# Shaping a nanobody against a carrier domain-containing protein

The target is a carrier domain-containing protein from Burkholderiaceae, or possibly one domain of it.

Target sequence: MKADLRSIISETACLDVPVASLSDTDDLYAVGLSSLGTIRVMLAIEEALGIEIPAELITFDLFQSIESLARMLASLKQDRRTECAPFAAMQRRE

Starting nanobody: EVQLVESGGGLVQPGGSLRLSCAASGFYFNHHRMSWVRQAPGKGLEWVAVITALIDDTDYVDSVKGRFTISRDNAKKSLYLQMNSLRAEDTAVYYCARVKGKGGGRELLYIVVRGQGTLVTVSS

Computed backbone of the complex, before any changes:
């Protein structure tokens, strides 16, 4: 999950430094993540998942680090396992 | 160049099993949702299974639920379909596909790229 997330950020966020040089907790805004960069990252994550991320999860703090994004993804995966149908589990061909 | 190459098809008896593989190249495999679709002789395309990137959520057409399992290995850029308890109606050419789709709480899938397919024949 984090390796794939780092790959997405590297191709979409247009940071000032290579993603490989960052720890999971490094501040992405401090290394060049712009408002456009957050939108591009969000759209790429939504395309990878095939869902809209719930609006209550889309905060300024969400994009602060690789770790904060990974925690949001982990919460979406865990909700699927608790018998509550997450957005991804409701996808069906019509 | 984007390529998807399926393998693992063949002739199998009803109740048997097969494992299909798909090798992907030419794009960031780990960024995209992937799907298996199939086409029975003289029929249109049918969506069989889909797997997301990042969290690997899966979904299946009702006729294969409990029998088929989609999986991916991002390190090998490979997609798989484990098919168990095969039936004659599963006979088809199976395609590996990169898919997209939009919709409010629902997703309409469409094929962006697909391979040449691998034939699965289930016959006694």
């Amino acid at each position: 999950m984090k390796a794939d997330l780092r790959s997405i950020i590297s191709e979409t966020a247009c940071l000032d430094v290579p993603v490989a040089s960052l720890s999971d907790t490094d501040d992405l805004y401090a290394v060049g993540l712009s408002s456009l960069g957050t939108i591009r990252v969000m759209l790429a994550i939504e395309e990878a998942l095939g869902i809209e991320i719930p609006a209550e999860l889309i905060t300024f703090d969400l994009f602060q680090s690789i770790e904060s994004l990974a925690r949001m993804l982990a919460s979406l995966k865990q909700d699927r396992r608790t018998e509550c149908a997450p957005f991804a589990a409701m996808q069906r061909r019509e | 160049e984007v390529q998807l190459v399926e393998s693992g098809g063949g002739l199998v008896q009803p109740g048997g099993s097969l494992r299909l593989s798909c090798a992907a190249s030419g794009f960031y495999f780990n960024h995209h949702r992937m799907s298996w679709v199939r086409q029975a002789p003289g029929k249109g395309l049918e969506w069989v299974a889909v797997i997301t990137a990042l969290i690997d959520d899966t979904d299946y057409v009702d006729s294969v639920k409990g029998r088929f399992t989609i999986s991916r290995d991002n390190a090998k850029k490979s997609l798989y379909l484990q098919m168990n308890s095969l039936r004659a109606e599963d006979t088809a050419v199976y395609y590996c596909a990169r898919v997209k789709g939009k919709g409010g709480g629902r997703e309409l899938l469409y094929i962006v790229v697909r391979g040449q397919g691998t034939l699965v024949t289930v016959s006694s």

Every structure and binding outcome described here comes from computation, and none has been measured.

## CDR1 and its neighbours

Q: The binder's Arg33 forms a salt bridge with target Glu47, hydrogen-bonds to its backbone and rests on target Gly50. What happens on swapping arginine 33 to methionine?

A: Predicted affinity is higher, so this candidate becomes the parent, the design on which further swaps are made. Met33 keeps only the Gly50 contact, but the binder gains hydrogen bonds from His32 to target Glu47, and from Asp59 and Gly104 to the backbones of target Phe87 and Glu52. A smaller, neutral side chain may let the surrounding loops settle closer.

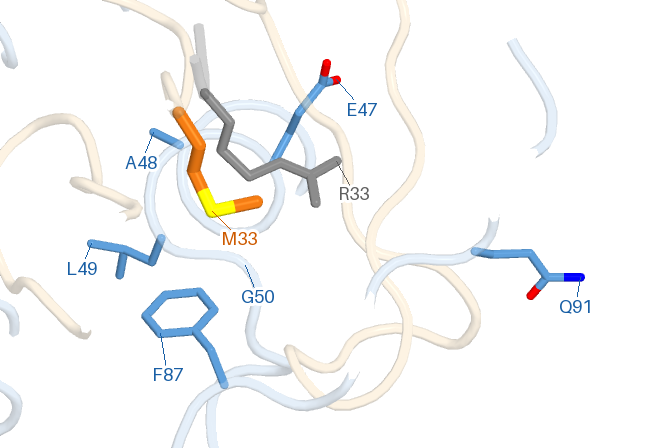
Arginine 33 (gray) to methionine (orange), with target residues including Glu47, Gly50 and Phe87 in blue. These views use one predicted model apiece and draw its polar contacts as dashes; the text follows the consensus of the predictions, so the two can differ.

Q: Binder Tyr28 and Asn30 hydrogen-bond to target Glu11 and Asp4, while binder Val50 and Asp59 meet target Phe87. What about tyrosine 28 to tryptophan, asparagine 30 to histidine, valine 50 to isoleucine and aspartate 59 to glutamate?

A: The set is predicted to be very harmful, and the parent stays. The candidate cannot be placed reliably on the target. Each swap enlarges a contacting residue, so crowding is plausible, but none can be singled out.

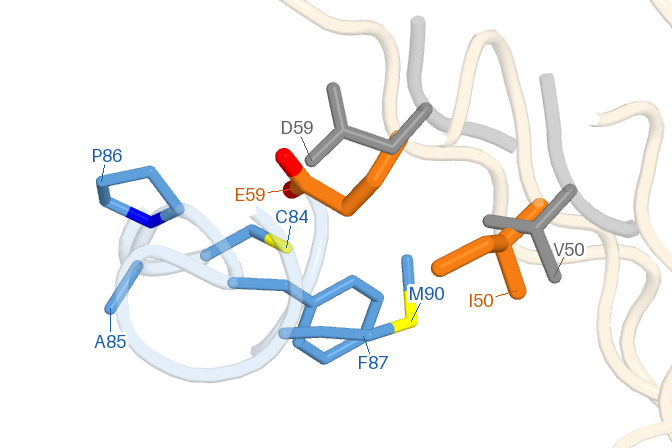
Aspartate 59 to glutamate and valine 50 to isoleucine, near target Pro86, Phe87 and Met90.

## The flank of CDR3

Q: The binder's Ile111 only grazes target Met90 and Arg93. How does isoleucine 111 to phenylalanine fare?

A: This is expected to be a far weaker binder, and it is set aside. No dependable model of the complex emerges. The old contacts are too faint to explain so large a loss, though the swap might disturb the shape of CDR3.

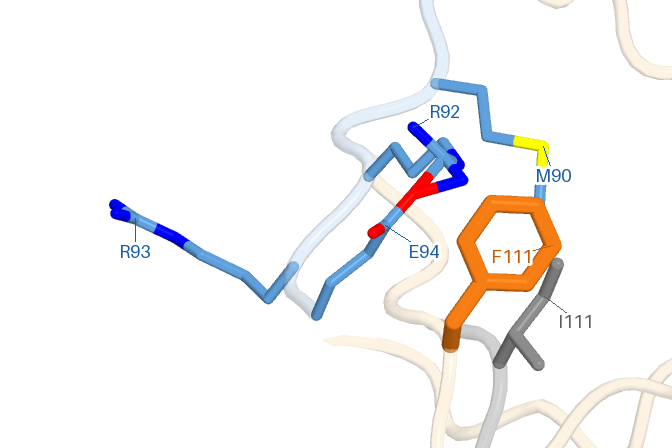
Isoleucine 111 to phenylalanine, beside target Met90, Arg92 and Arg93.

## The target's helices and the loop at Glu52

Q: Binder Ile55 lies against target Leu49 and Lys77, and binder Gly101 has no lasting contact. What comes of isoleucine 55 to leucine with glycine 101 to serine?

A: The pair is predicted to improve binding and gives the new parent. Leu55 keeps both neighbours, reaches target Leu73 and adds a backbone hydrogen bond to Lys77, while Ser101 settles on target Gly50. Either swap could be tightening the fit.

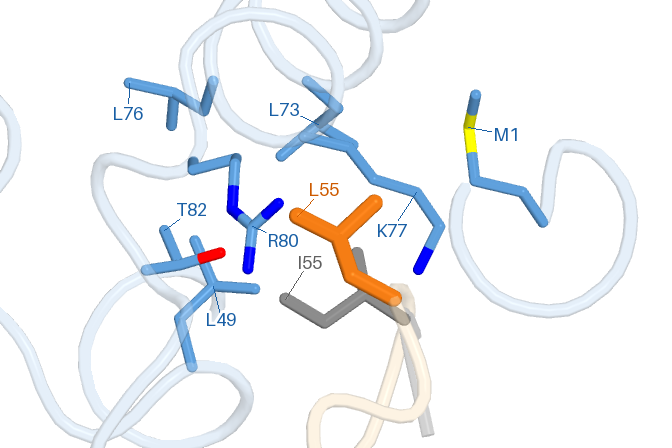
Isoleucine 55 to leucine, among target Leu49, Leu73 and Lys77.

Q: Binder Tyr28 bonds to target Glu11, and binder Leu54 nestles among target Asp4, Leu5, Ile8, Ile45, Ala48, Leu49 and Leu73. What if we change tyrosine 28 to aspartate and leucine 54 to isoleucine?

A: Predicted affinity is much lower, so neither is kept. Asp28 puts a negative charge beside Glu11, and Ile54 touches only Asp4, Ala48 and Leu49. CDR1 also loses its hydrogen bonds to target Asp4 and Ser7. Both charge repulsion and isoleucine's branching close to the backbone, which may limit its reach into the pocket, could contribute.

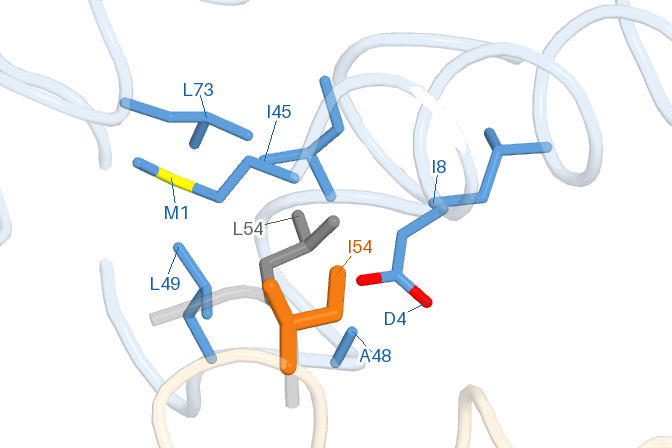
Leucine 54 to isoleucine, with target Ile8, Ile45, Ala48, Leu49 and Leu73.

Q: In the binder, Leu55 sits on target Leu49, Leu73 and Lys77, Asp59 brushes target Pro86 and Phe87, Gly104 bonds to target Glu52, and Ile111 has no steady partner. How about leucine 55 to tryptophan, aspartate 59 to valine, glycine 104 to arginine and isoleucine 111 to aspartate?

A: Together they are predicted to impair binding severely, and all are dropped. The binder's placement is too uncertain to read contacts from. Bulk at 55 or 104 is a possible cause, as is altering position 111 again.

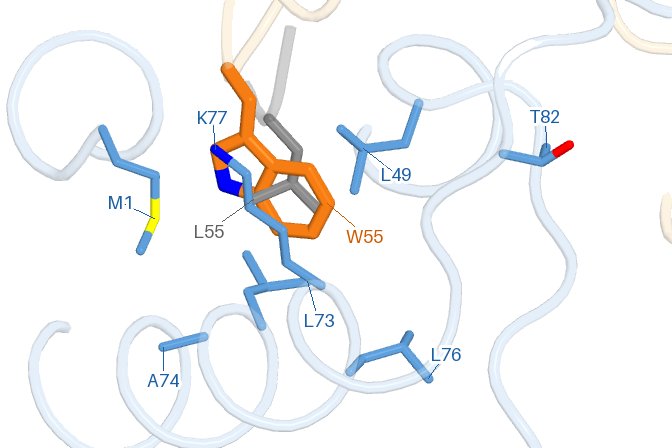
Leucine 55 to tryptophan, near target Leu49, Leu73 and Lys77.

Q: Binder Gly104 pairs backbone to backbone with target Glu52, whereas binder Val112 makes no regular contact. What do glycine 104 to tyrosine and valine 112 to asparagine do?

A: A much weaker binder is expected, leaving the parent in place. Tyr104 merely skims Glu52 without the hydrogen bond, and CDR1 trades some of its contacts for others. Glycine may allow a backbone shape that tyrosine resists, although Asn112 could share the blame.

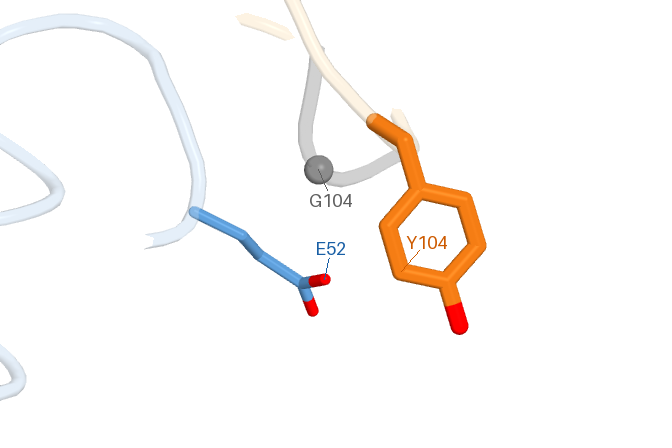
Glycine 104 to tyrosine, next to target Glu52.

Q: The binder's Tyr28 both leans on target Glu11 and hydrogen-bonds to it. What is the effect of tyrosine 28 to lysine alone?

A: The swap is predicted to be harmful, so tyrosine stays. Lys28 touches Glu11 but forms no salt bridge. Binder His31 gains a bond to Glu11 and binder Lys100 a salt bridge to target Glu47, yet the bonds to target Asp4 and Ser7 disappear. Tyrosine's ring and hydroxyl seem to position CDR1 in a way that an opposite charge does not.

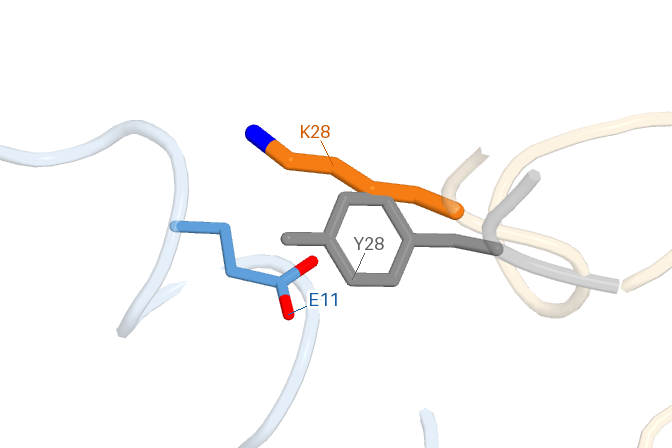
Tyrosine 28 to lysine, facing target Glu11.

## Around target Leu49, Phe87 and Ser7

Q: Binder Arg106 bonds to the backbone of target Leu49 and lies along target Ile51, Ala85 and Pro86. Elsewhere in the binder, Gly104 holds target Glu52, Arg98 grazes target Glu47 and Thr58 has no stable contact. What follows from threonine 58 to serine, arginine 98 to asparagine, glycine 104 to histidine and arginine 106 to asparagine?

A: Predicted affinity is far lower, and the parent stands. With no trustworthy pose, the cause is uncertain, but changing both CDR3 residues that grip the target's backbone is a likely suspect.

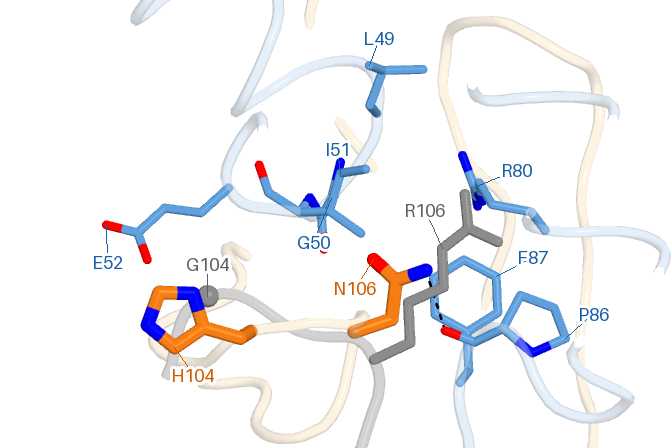
Arginine 106 to asparagine and glycine 104 to histidine, near target Leu49, Ile51 and Glu52.

Q: Binder Asp57 lacks a steady partner, and binder Asp59 lightly touches target Pro86 and Phe87. How do aspartate 57 to tyrosine and aspartate 59 to phenylalanine compare?

A: They are predicted to impair binding and are not retained. Tyr57 rests on target Lys77 and bonds to the backbones of target Leu76 and Lys77, while Phe59 meets Phe87. However, binder Trp47 loses target Ala89, and binder Leu54 loses target Leu5. The rings may win local contacts at the expense of the wider fit.

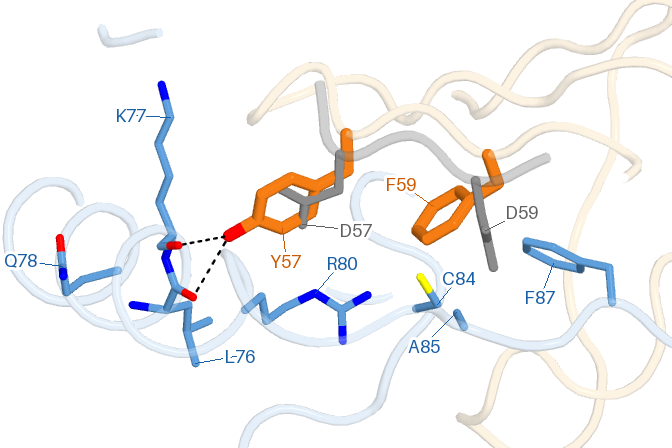
Aspartate 57 to tyrosine and aspartate 59 to phenylalanine, with target Leu76, Lys77 and Phe87.

Q: Binder His31 covers target Ser7, Ile8 and Glu11, hydrogen-bonding to Ser7, and binder Gly105 just reaches target Gly50. What about histidine 31 to phenylalanine with glycine 105 to histidine?

A: The pair is predicted to be harmless but no improvement, so the parent is unchanged. Phe31 covers the same residues without the hydrogen bond, His105 still hardly meets Gly50, and binder Lys100 gains a salt bridge to target Glu47. A ring may matter more at 31 than the bond does.

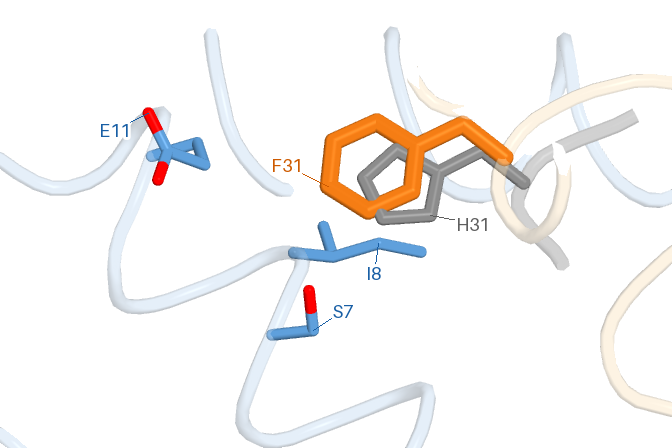
Histidine 31 to phenylalanine, against target Ser7, Ile8 and Glu11.

Q: Binder Leu55 contacts target Leu49, Leu73 and Lys77, and binder Arg106 spans from the Leu49 backbone to target Pro86. What happens with leucine 55 to asparagine and arginine 106 to tyrosine?

A: This candidate is expected to be a far weaker binder and is discarded. It finds no convincing position on the target. Polar asparagine probably suits the greasy patch poorly, and tyrosine lacks arginine's flexible reach and multiple hydrogen-bond donors.

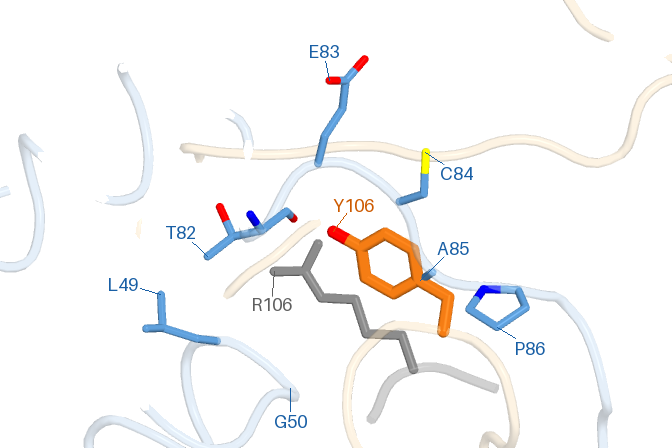
Arginine 106 to tyrosine, laid onto the parent's pose near target Leu49, Ala85 and Pro86.

## CDR2 and the rim of the interface

Q: Binder Leu55 touches target Leu49, Leu73 and Lys77, with a backbone bond to the last, while binder Leu108 has no consistent contact. How does leucine 55 to isoleucine fare alongside leucine 108 to asparagine?

A: The combination is predicted to be helpful and becomes the parent. Ile55 keeps the packing without the bond, Asn108 has no steady partner either, and binder Arg106 gains a backbone bond to target Gly50. The swapped residues' own contacts do not explain the gain, which may come from a shift in CDR3.

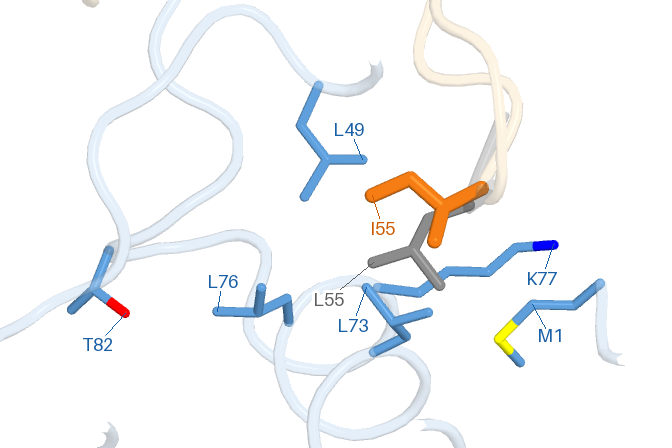
Leucine 55 to isoleucine, beside target Leu49, Leu73 and Lys77.

Q: In the binder, His32 bonds to target Glu47, Ile55 sits on target Leu49, Leu73 and Lys77, Asp57 brushes target Cys84, and Tyr110 makes no lasting contact. What of histidine 32 to tyrosine, isoleucine 55 to leucine, aspartate 57 to glutamate and tyrosine 110 to glutamate?

A: Predicted affinity is higher, and all four carry forward. Tyr32 lies against Glu47, Leu55 keeps the same neighbours, Glu57 grazes Leu49 and Glu110 remains unengaged. Binder Asn30 adds a bond to target Ser7, and binder Ser101 meets target Gly50. No swap can take sole credit. Since gains accompany both directions at 55, leucine and isoleucine both appear acceptable there.

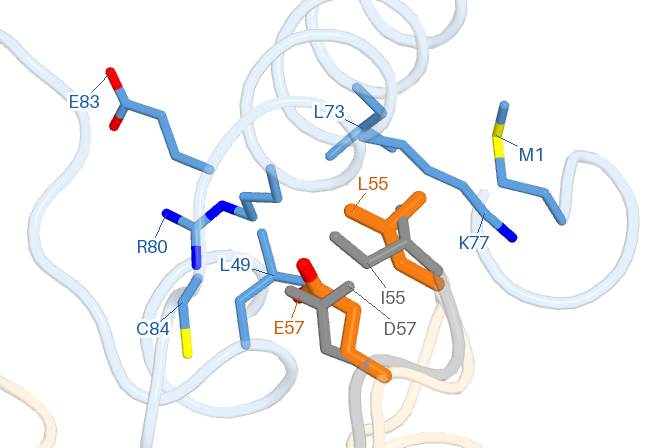
Isoleucine 55 to leucine and aspartate 57 to glutamate, near target Leu49, Lys77 and Cys84.

## The target's C-terminal stretch

Q: Binder Asp59 now bonds to the backbone of target Phe87 and presses on that residue and target Met90, while binder Gly103 skims target Glu52. What do aspartate 59 to proline and glycine 103 to aspartate bring?

A: A weaker binder is expected, so the parent remains. Pro59 only brushes target Pro86, Asp103 has no steady contact, and binder Met33 and Val50 lose Phe87, though binder Val61 picks it up. Losing the hydrogen bond at 59 may let this stretch of the target slide.

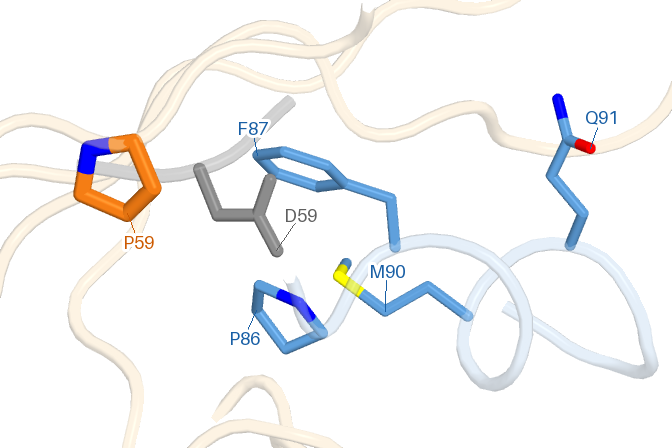
Aspartate 59 to proline, with target Pro86, Phe87 and Met90.

Q: Binder Thr52 touches target Leu49 and Phe87. Binder Arg106 bonds to the target backbone at Leu49, Ala85 and Ala88 and lies against target Ile51 and Phe87. What if we swap threonine 52 to methionine and arginine 106 to tryptophan?

A: The pair is predicted to be very harmful and is rejected. The model gives no reliable arrangement. Methionine may crowd the space by Phe87, and tryptophan is unlikely to reproduce arginine's bonding network.

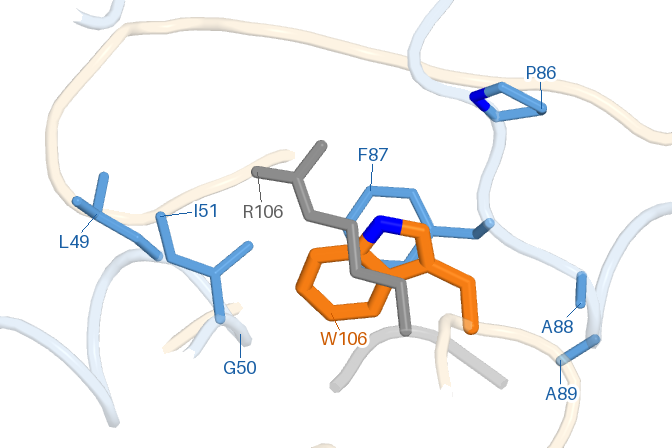
Arginine 106 to tryptophan, laid onto the parent's pose near target Leu49, Ile51 and Phe87.

Q: With binder Leu55 on target Leu49, Leu73 and Lys77, and binder Arg106 in that same network, how do leucine 55 to isoleucine and arginine 106 to phenylalanine fare?

A: Predicted affinity is much lower, and the parent is kept. Ile55 retains only Leu49. Phe106 contacts target Phe87 and Gln91 but makes none of arginine's hydrogen bonds, and binder Asp59 loses its bond to Phe87. Because isoleucine is tolerated at 55 in earlier parents, losing arginine is the likelier cause.

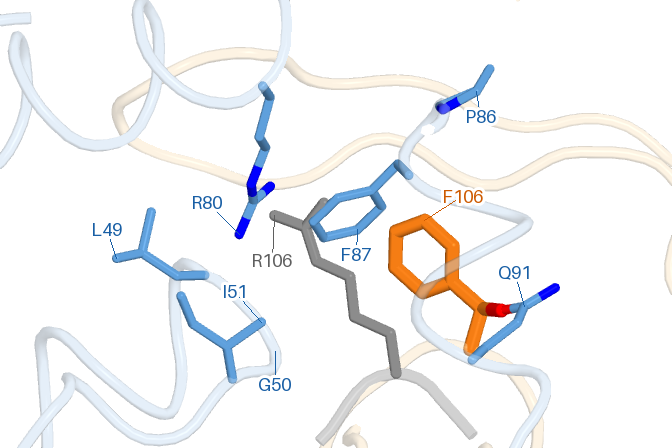
Arginine 106 to phenylalanine, among target Leu49, Phe87 and Gln91.

## The whole interface

The best design is the candidate that brings in Tyr32, Leu55, Glu57 and Glu110, on top of Met33, Ser101 and Asn108. It is expected to be a far stronger binder than the starting nanobody.

Final sequence: EVQLVESGGGLVQPGGSLRLSCAASGFYFNHYMMSWVRQAPGKGLEWVAVITALLDETDYVDSVKGRFTISRDNAKKSLYLQMNSLRAEDTAVYYCARVKSKGGGRENLEIVVRGQGTLVTVSS

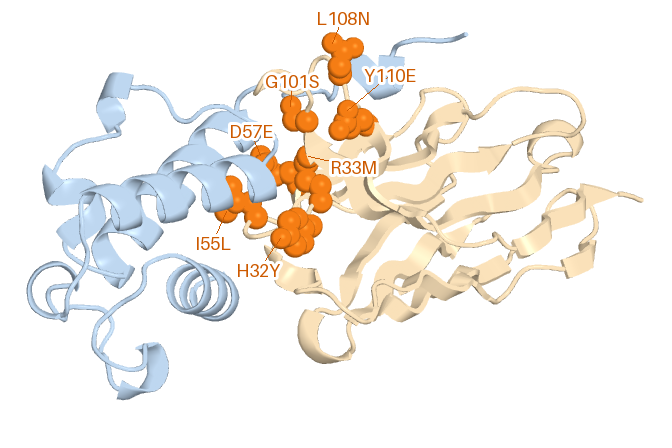
The final complex, with the target pale blue, the binder pale orange and side chains that differ from the start as orange spheres.

On the target's helices, the predictions favor aliphatic side chains from CDR2: leucine at 54, reaching target Leu5, Ile8, Ile45 and Leu73, and leucine or isoleucine at 55. In CDR1 they favor tyrosine at 28 against target Glu11, with Asn30 bonding to target Asp4 and Ser7 and a ring at 31. Methionine is preferred to arginine at binder position 33, the only gain traced to a single swap.

Along the target's loops, they favor hydrogen bonds to the backbone, made by binder Asp59, Gly104 and Arg106. Every candidate that replaces one of these has lower predicted affinity, though always alongside other swaps. Binder Met33, Val50, Thr52 and Leu109 supply a largely nonpolar bed for target Phe87.

The predictions argue against a charge at binder position 28, aromatic rings at 106, bulk at 104 and replacing Ile111, despite its faint contacts. They also caution against adding a salt bridge or a large ring when it costs packing and hydrogen bonds elsewhere in the interface.